# Nanobody mutations at a strand surface of a DUF2917 protein

The site on this DUF2917 domain-containing protein, from unclassified Caldilineaceae, poses a mixed chemical problem. Its strands expose hydrophobic side chains beside positively charged ones, so a binder must cover nonpolar surface without burying an unpaired charge. All structures and binding effects described here are computed, and none is measured.

Target sequence: MGQEVAIDEKVRVAVRALPAGKIAPRSFVWQGSTHFVIALGRQWVEEVDGVGWRCFLVQTQGQNSFELRWEPVEDEWVLHRGWLVNLV

Starting nanobody (VHH): EVQLLESGGGEVQPGGSLRLSCAASGFTSDNYDMHWYRQAPGKQREWVSTILDDGRTLYAESVKGRFTISRDNAKNTLYLQMSSLRAEDTAVYYCARYDWDTGEPRVWGQGTLVTVKP

Predicted starting complex, target first:
């Protein structure tokens, strides 16, 4: 398991359009690099101040995992936290 | 029905090469991200490489420069060209399809064993 890191940054996310108006994150840009989602984990909803965020656990290349949060009204994505693995 | 069948594993000397194949049936593989994973004895399954549905390729750092993932759409077959093999590459190799529609579990093949002799 990687080391947990709090991030809380707005990020640009490319999405996959899915049936019934659903979406899934495909990639996001963070710290100057594009991170591609290779596996999707848990999904849930988090309510913050009456606003529903759709939350996605994702695994990216390099074996890192991240929690992305999507606010559908403003179409905003936040990279909430990561679990980072040092690569040799 | 959806099936993946890996082949091409075997024994090889260090520094040698192998090409693994993953024959897909029941779906068109170029419509999906396709992956190679491996599992060495006593270790967790680890990601090796991905070819995205748009053709971009991704590699784990431990194999970058030595392994090449590719796809032959006419044969509906995924490949992993492995070169400069090392003892630590010894593992059962699996291909997998991830399904983005519902977040359902990945479809896996049965695996093919690669042994790099010490």
């Amino acid at each position: 398991m990687g080391q947990e890191v709090a991030i809380d940054e707005k990020v640009r996310v490319a999405v996959r359009a899915l049936p019934a108006g659903k979406i899934a994150p495909r990639s996001f840009v963070w710290q100057g690099s594009t991170h591609f989602v290779i596996a999707l984990g848990r999904q849930w909803v988090e309510e913050v101040d009456g606003v529903g965020w759709r939350c996605f656990l994702v695994q990216t290349q390099g074996q890192n995992s991240f929690e992305l949060r999507w606010e559908p009204v403003e179409d905003e994505w936040v990279l909430h936290r990561g679990w980072l693995v040092n690569l040799v | 029905e959806v099936q993946l069948l890996e082949s091409g594993g075997g024994e090889v000397q260090p520094g040698g090469s192998l090409r693994l194949s993953c024959a897909a049936s029941g779906f068109t593989s170029d419509n999906y991200d396709m992956h190679w994973y491996r599992q060495a004895p006593g270790k967790q399954r680890e990601w090796v490489s991905t070819i995205l549905d748009d053709g971009r390729t991704l590699y784990a750092e431990s194999v970058k420069g030595r392994f090449t993932i590719s796809r032959d759409n006419a044969k509906n077959t995924l490949y992993l060209q492995m070169s400069s093999l090392r003892a630590e590459d010894t593992a059962v190799y699996y291909c997998a399809r991830y399904d983005w529609d519902t977040g359902e579990p990945r479809v896996w093949g049965q695996g093919t064993l690669v042994t790099v002799k010490p």

Residues are numbered sequentially along each chain, not by an antibody scheme. Each candidate is built on and compared with the parent sequence, the best design up to that point.

## Asp53Glu/Leu58Val/Tyr98Arg

In the binder's CDR2, Asp53 forms salt bridges with target Arg16 and Arg26, and Leu58 rests on target Phe36. In CDR3, Tyr98 lies against target Leu40 and hydrogen-bonds to its backbone. The variant is predicted to bind far less strongly. No reliable pose emerges, so contacts cannot show which mutation is responsible.

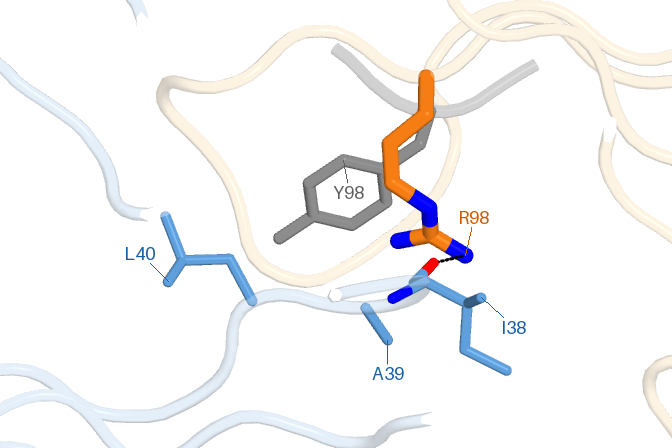
Tyr98Arg beside target Ile38, Ala39 and Leu40, with the old side chain gray, the new one orange and target residues blue. These views use one predicted model apiece and draw its polar contacts as dashes; some don't hold up in repeat predictions, and the text doesn't count them.

## Asp53Asn/Leu58Ile/Tyr98His

The same binder positions, facing the target's arginines, Phe36 and Leu40, take different replacements. Placed in the parent sequence, these shift predicted binding sharply for the worse. The binder's placement is uncertain, but neutral Asn53 cannot form salt bridges, which may contribute.

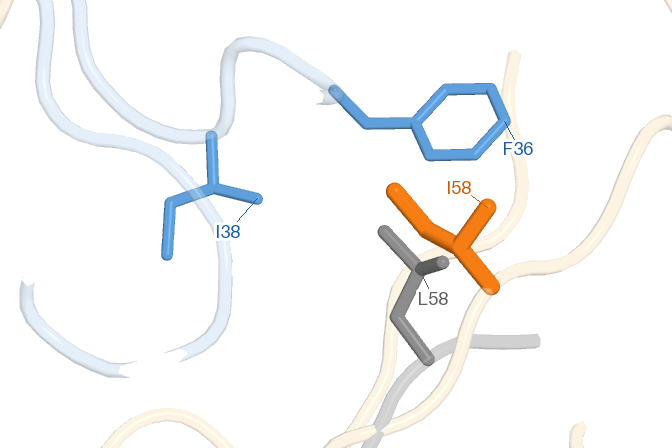
Leu58Ile beside target Phe36 and Ile38.

## Leu58Gln/Asp101Arg

Binder Leu58 contacts target Phe36, while Asp101 in CDR3 only grazes target Leu18 and Pro19. The pair counts as a large predicted loss. With no dependable pose, the explanation is tentative: glutamine is a polar partner for a phenyl ring, and arginine brings positive charge to an already basic site.

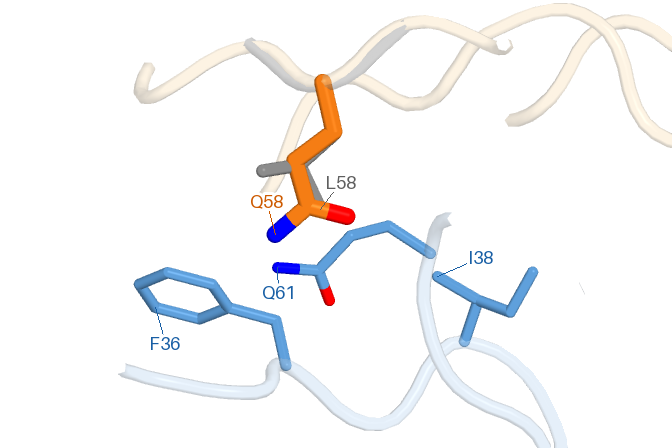
Leu58Gln overlaid on the parent pose, with target Phe36, Ile38 and Gln61.

## Leu58Tyr/Tyr98Asn/Trp100Leu

Binder Trp100 in CDR3 spans target Arg16, Ala24, Val37 and Leu40, while binder Leu58 and Tyr98 meet target Phe36 and Leu40. This candidate is expected to bind much more weakly. Its geometry is unresolved, though shrinking two CDR3 aromatics plausibly removes substantial packing surface.

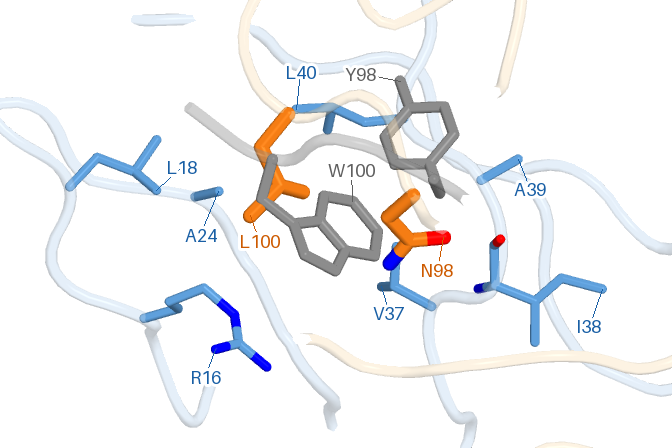
Trp100Leu/Tyr98Asn with target Arg16, Ala24, Val37 and Leu40.

## Leu52Glu/Arg56Tyr

Leu52 and Arg56 of CDR2 both lean on target Phe36. Introducing these mutations produces a large unfavorable shift in computed binding. No credible complex results, and one possible cause is the cost of placing a carboxylate against a nonpolar ring.

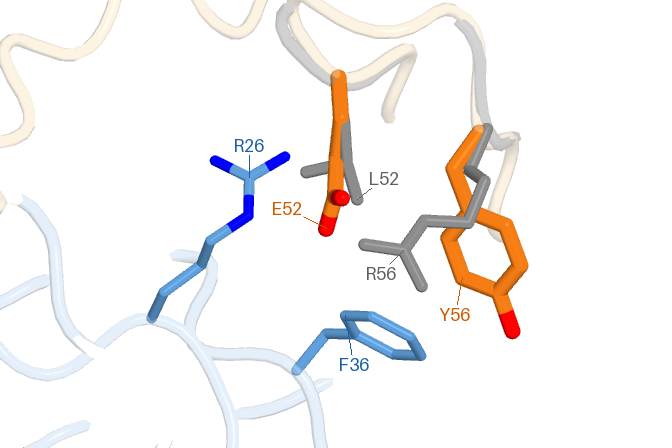
Leu52Glu/Arg56Tyr overlaid on the parent pose, with target Arg26 and Phe36.

## Trp100Phe/Gly103Pro/Pro105Glu

Within CDR3, Trp100 covers target Arg16, Ala24, Val37 and Leu40, whereas Gly103 and Pro105 make no lasting contact. The set is a predicted winner and becomes the parent sequence.

Binder Phe100 gives up target Ala24 but adds target Leu18, Ile38 and Ala39. Binder Pro103 reaches target Leu40, and binder Glu105 stays unengaged. The binder's Tyr98 moves its packing from target Leu40 to Ala39, while its Thr50 and Asp101 pick up target Ile38 and Pro19, respectively. The smaller ring may fit the strand better and proline may stiffen the loop, but their contributions cannot be separated.

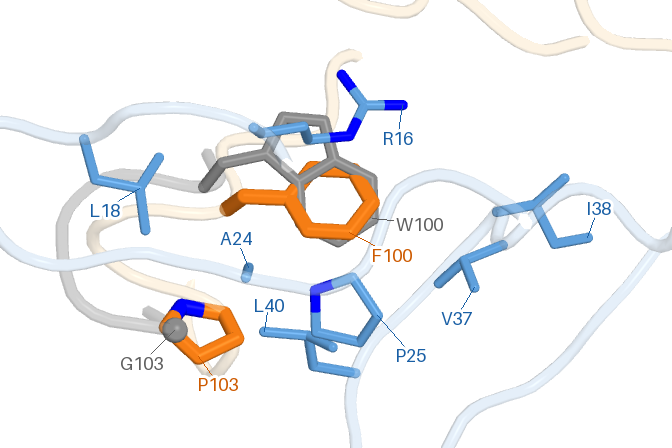
Trp100Phe/Gly103Pro with target Arg16, Leu18, Val37, Ile38 and Leu40.

## Asn31Asp/Leu52Phe/Tyr98Phe

Asn31 in CDR1 has no stable partner, and binder Leu52 touches target Phe36. Binder Tyr98 meets target Ala39 and hydrogen-bonds to the target's Leu40 backbone. The variant is predicted to bind more strongly, and all three mutations carry forward.

Binder Phe52 and Phe98 keep the same packing partners, and Asp31 remains free. The tyrosine hydrogen bond disappears, as does the packing of binder Thr50 on target Ile38, but binder Arg106 now bonds to the target's Leu40 backbone. That replacement may make the hydroxyl dispensable, while Phe52 may benefit from contact between aromatic rings.

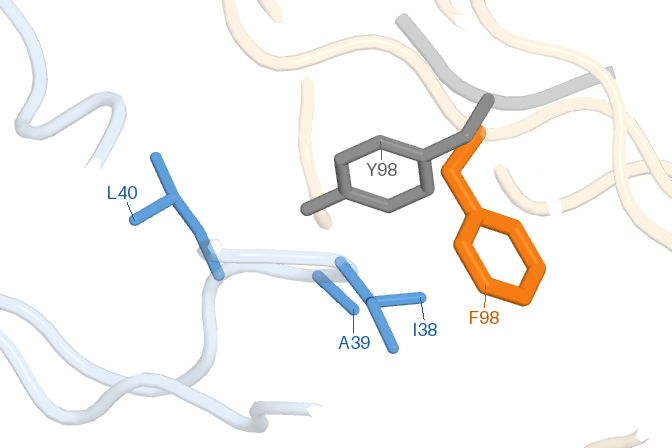
Tyr98Phe beside target Ile38, Ala39 and Leu40.

## Asp33Tyr/Leu58Ser/Phe100Glu

Asp33 in CDR1 pairs with target Arg16, and binder Leu58 touches target Phe36 and Gln61. Binder Phe100 covers target Arg16, Leu18, Val37, Ala39 and Leu40. In the parent sequence, these mutations shift modelled binding unfavorably.

The binder adopts a different pose. Its Tyr33 meets target Lys22 and Arg54, and its Ser58 meets target Val45. Its Glu100 forms a salt bridge with target Arg54, hydrogen-bonds to the target backbone at Gly21 and Ile23, and lies against target Lys22, Ile23 and Trp70. These contacts apparently do not repay the loss of the original ones.

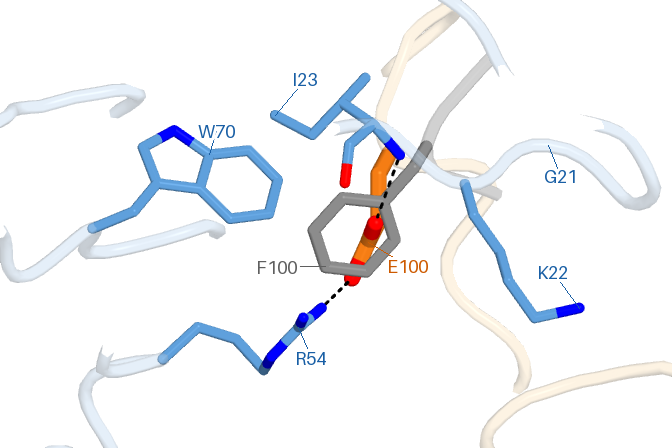
Phe100Glu with the parent binder laid onto the new pose, near target Gly21, Lys22, Ile23, Arg54 and Trp70.

## Thr50Met/Phe98Trp

Thr50 in CDR2 brushes target Ile38, and binder Phe98 sits on target Ala39. The pair rates as a heavy predicted loss. No pose is well defined, but both side chains grow, so crowding along the strand is plausible.

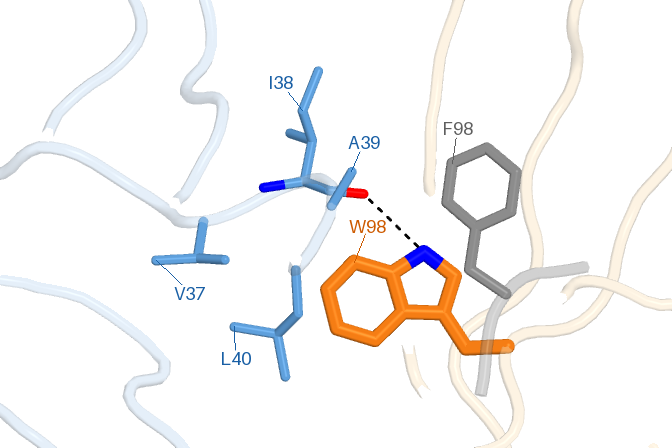
Phe98Trp beside target Val37, Ile38, Ala39 and Leu40.

## His35Met/Leu58Val

His35 in CDR1 lies against target Ile38, and binder Leu58 against target Phe36 and Gln61. The variant is expected to bind far less strongly and has no trustworthy pose. Both replacements are nonpolar, which suggests that hydrophobicity without the matching shape is insufficient.

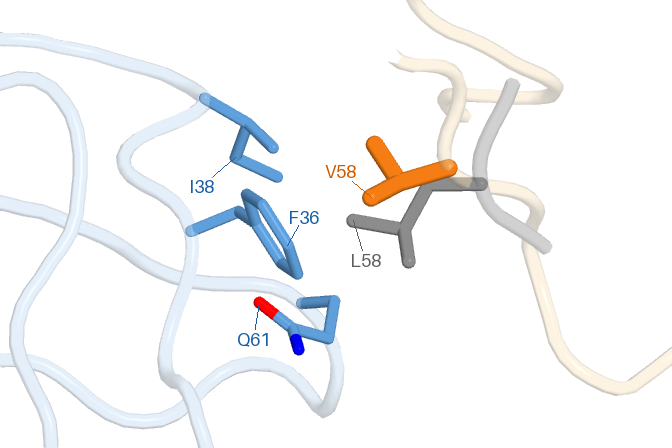
Leu58Val beside target Phe36, Ile38 and Gln61.

## Asp53Gln/Phe98Trp/Phe100Thr

Binder Asp53 bridges target Arg16 and Arg26, while binder Phe98 and Phe100 cover the patch around target Ala39. Together, the mutations move predicted binding steeply downward. The complex is poorly defined, and lost charge pairing, added bulk at position 98 and the missing ring at position 100 could each contribute.

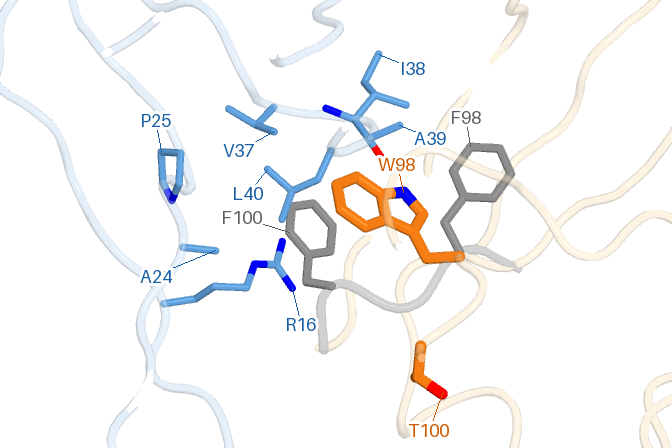
Phe100Thr/Phe98Trp overlaid on the parent pose, with target Arg16, Val37, Ala39 and Leu40.

## Leu58Val/Pro103Trp/Arg106Leu

Binder Leu58 contacts target Phe36 and Gln61. In CDR3, Pro103 rests on target Leu40, and Arg106 bonds to that residue's backbone. This candidate is a predicted loser by a wide margin.

Binder Val58 retains only target Phe36, binder Trp103 lies on target Gly41, and binder Leu106 disengages. The binder also loses its Phe98 contact with target Ala39, its Phe100 contact with target Val37 and its Asp101 salt bridge with target Lys22. Its Arg56 approaches the like-charged target Arg26. The disturbance therefore seems to spread well beyond the mutated positions.

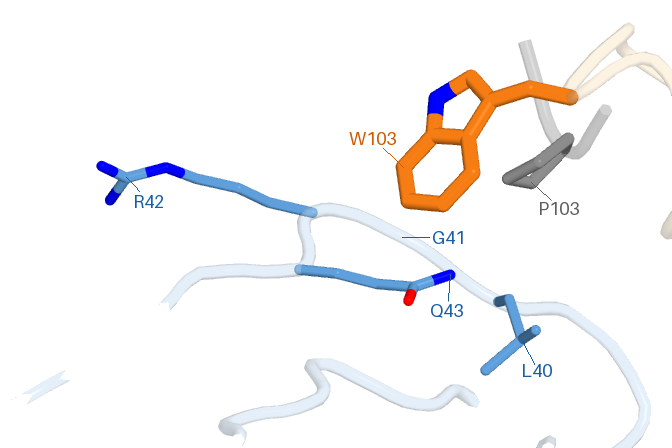
Pro103Trp beside target Leu40, Gly41, Arg42 and Gln43.

## Leu58Met/Phe98Met/Arg106Gln

The binder's Leu58 meets target Phe36 and Gln61, its Phe98 meets target Ala39, and its Arg106 bonds to the target's Leu40 backbone. The variant is computed to bind far more weakly. Its placement is unsettled, but flexible methionines may fit less snugly, and the shorter glutamine may not reach the backbone.

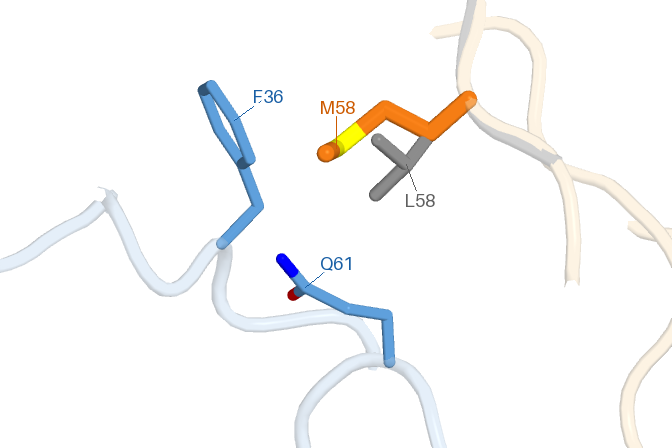
Leu58Met overlaid on the parent pose, with target Phe36 and Gln61.

## Asp33Leu/Phe100Leu/Arg106Asn

The binder's Asp33 pairs with target Arg16, its Phe100 covers the adjoining nonpolar patch, and its Arg106 bonds to the target's Leu40 backbone. Placed in the parent sequence, the mutations shift modelled binding markedly for the worse.

Binder Leu33 touches target Ile38, binder Leu100 keeps only target Ala39, and binder Asn106 hardly reaches target Leu40. The binder's His35 and Thr50 gain contacts with target Ile38, and its Asp101 trades target Pro19 for Leu18. However, binder Phe52 leaves target Phe36, and binder Leu58 leaves target Gln61. The gains probably cannot replace a salt bridge and broad aromatic packing.

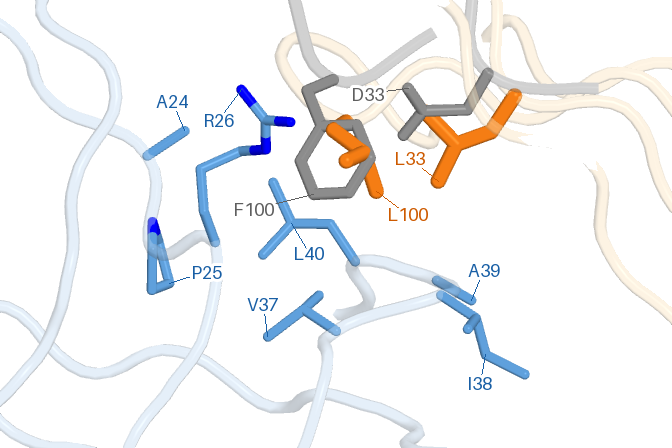
Phe100Leu/Asp33Leu with target Val37, Ile38, Ala39 and Leu40.

## His35Asn/Thr50Lys/Leu58Asn

Binder His35 rests on target Ile38, which binder Thr50 only skims, and binder Leu58 touches target Phe36 and Gln61. The set is a severe predicted loss. No convincing pose forms, possibly because amides and a charged lysine suit these nonpolar target residues poorly.

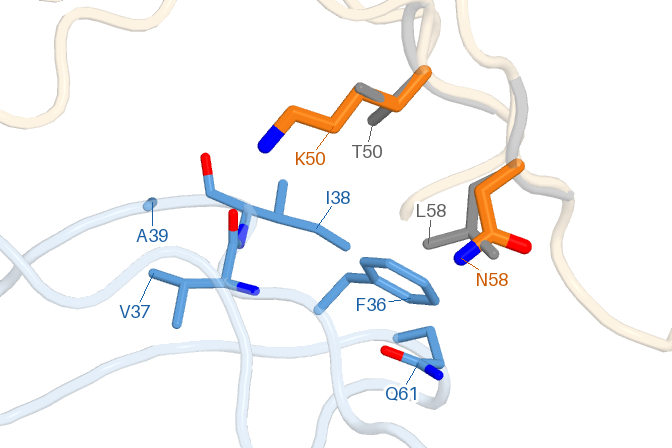
Leu58Asn/Thr50Lys overlaid on the parent pose, with target Phe36, Ile38 and Gln61.

## Thr57Ile/Thr102Asp

Neither Thr57 in CDR2 nor Thr102 in CDR3 has a persistent target contact. The variant is predicted to bind more strongly and becomes the parent sequence. Both new residues also stay clear of the target, while the binder's framework Trp47 gains a backbone hydrogen bond to target Gln63. Contacts at the mutated positions do not explain the gain, which may reflect loop shape or long-range electrostatics.

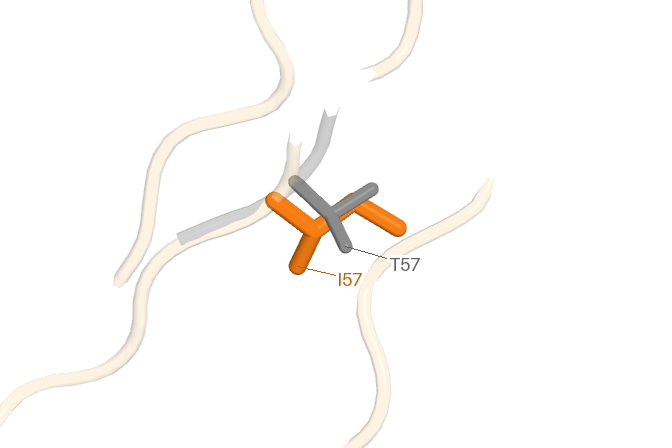
Thr57Ile, with no target residue near enough to be drawn.

## Asp33Ile/Phe100Ile/Asp101Pro

Binder Asp33 pairs with target Arg16, and binder Phe100 covers target Arg16, Leu18, Val37 and Leu40. Binder Asp101 touches target Pro19 and pairs with target Lys22. The mutations cause a large unfavorable shift in predicted binding. The pose is indeterminate, but removing both carboxylates and the ring is a plausible cause.

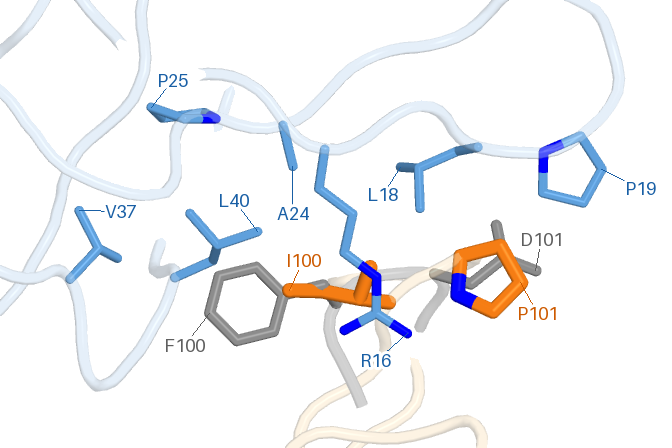
Phe100Ile/Asp101Pro with target Arg16, Leu18, Pro19, Val37 and Leu40.

## The resulting design

The best design overall carries Asn31Asp/Leu52Phe/Thr57Ile/Tyr98Phe/Trp100Phe/Thr102Asp/Gly103Pro/Pro105Glu. It is predicted to bind far better than the starting nanobody, with moderate confidence in its interface.

Final sequence: EVQLLESGGGEVQPGGSLRLSCAASGFTSDDYDMHWYRQAPGKQREWVSTIFDDGRILYAESVKGRFTISRDNAKNTLYLQMSSLRAEDTAVYYCARFDFDDPEERVWGQGTLVTVKP

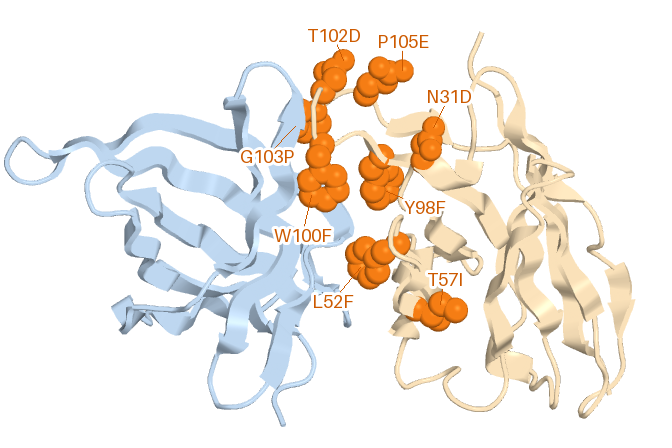
The final complex, with the target pale blue, the binder pale orange and side chains that differ from the start as orange spheres.

## What this target wants from a binder

The predictions favor aspartates facing the target's basic residues: binder Asp33, Asp53 and Asp54 around target Arg16 and Arg26, and binder Asp101 at target Lys22. Beside these, they favor closely fitted packing. Binder Phe52, Arg56 and Leu58 surround target Phe36, while binder His35 and Trp47 cover target Ile38. In CDR3, Phe98 meets target Ala39, Phe100 spans target Arg16, Leu18, Val37 and Leu40, and Pro103 rests on target Leu40, whose backbone bonds to binder Arg106.

The predictions disfavor candidates that replace the salt-bridging aspartates, remove the ring at binder position 100, put tryptophan at position 98 or substitute Leu58, even with another nonpolar residue. Because every candidate combines mutations, these single-position preferences remain inferences.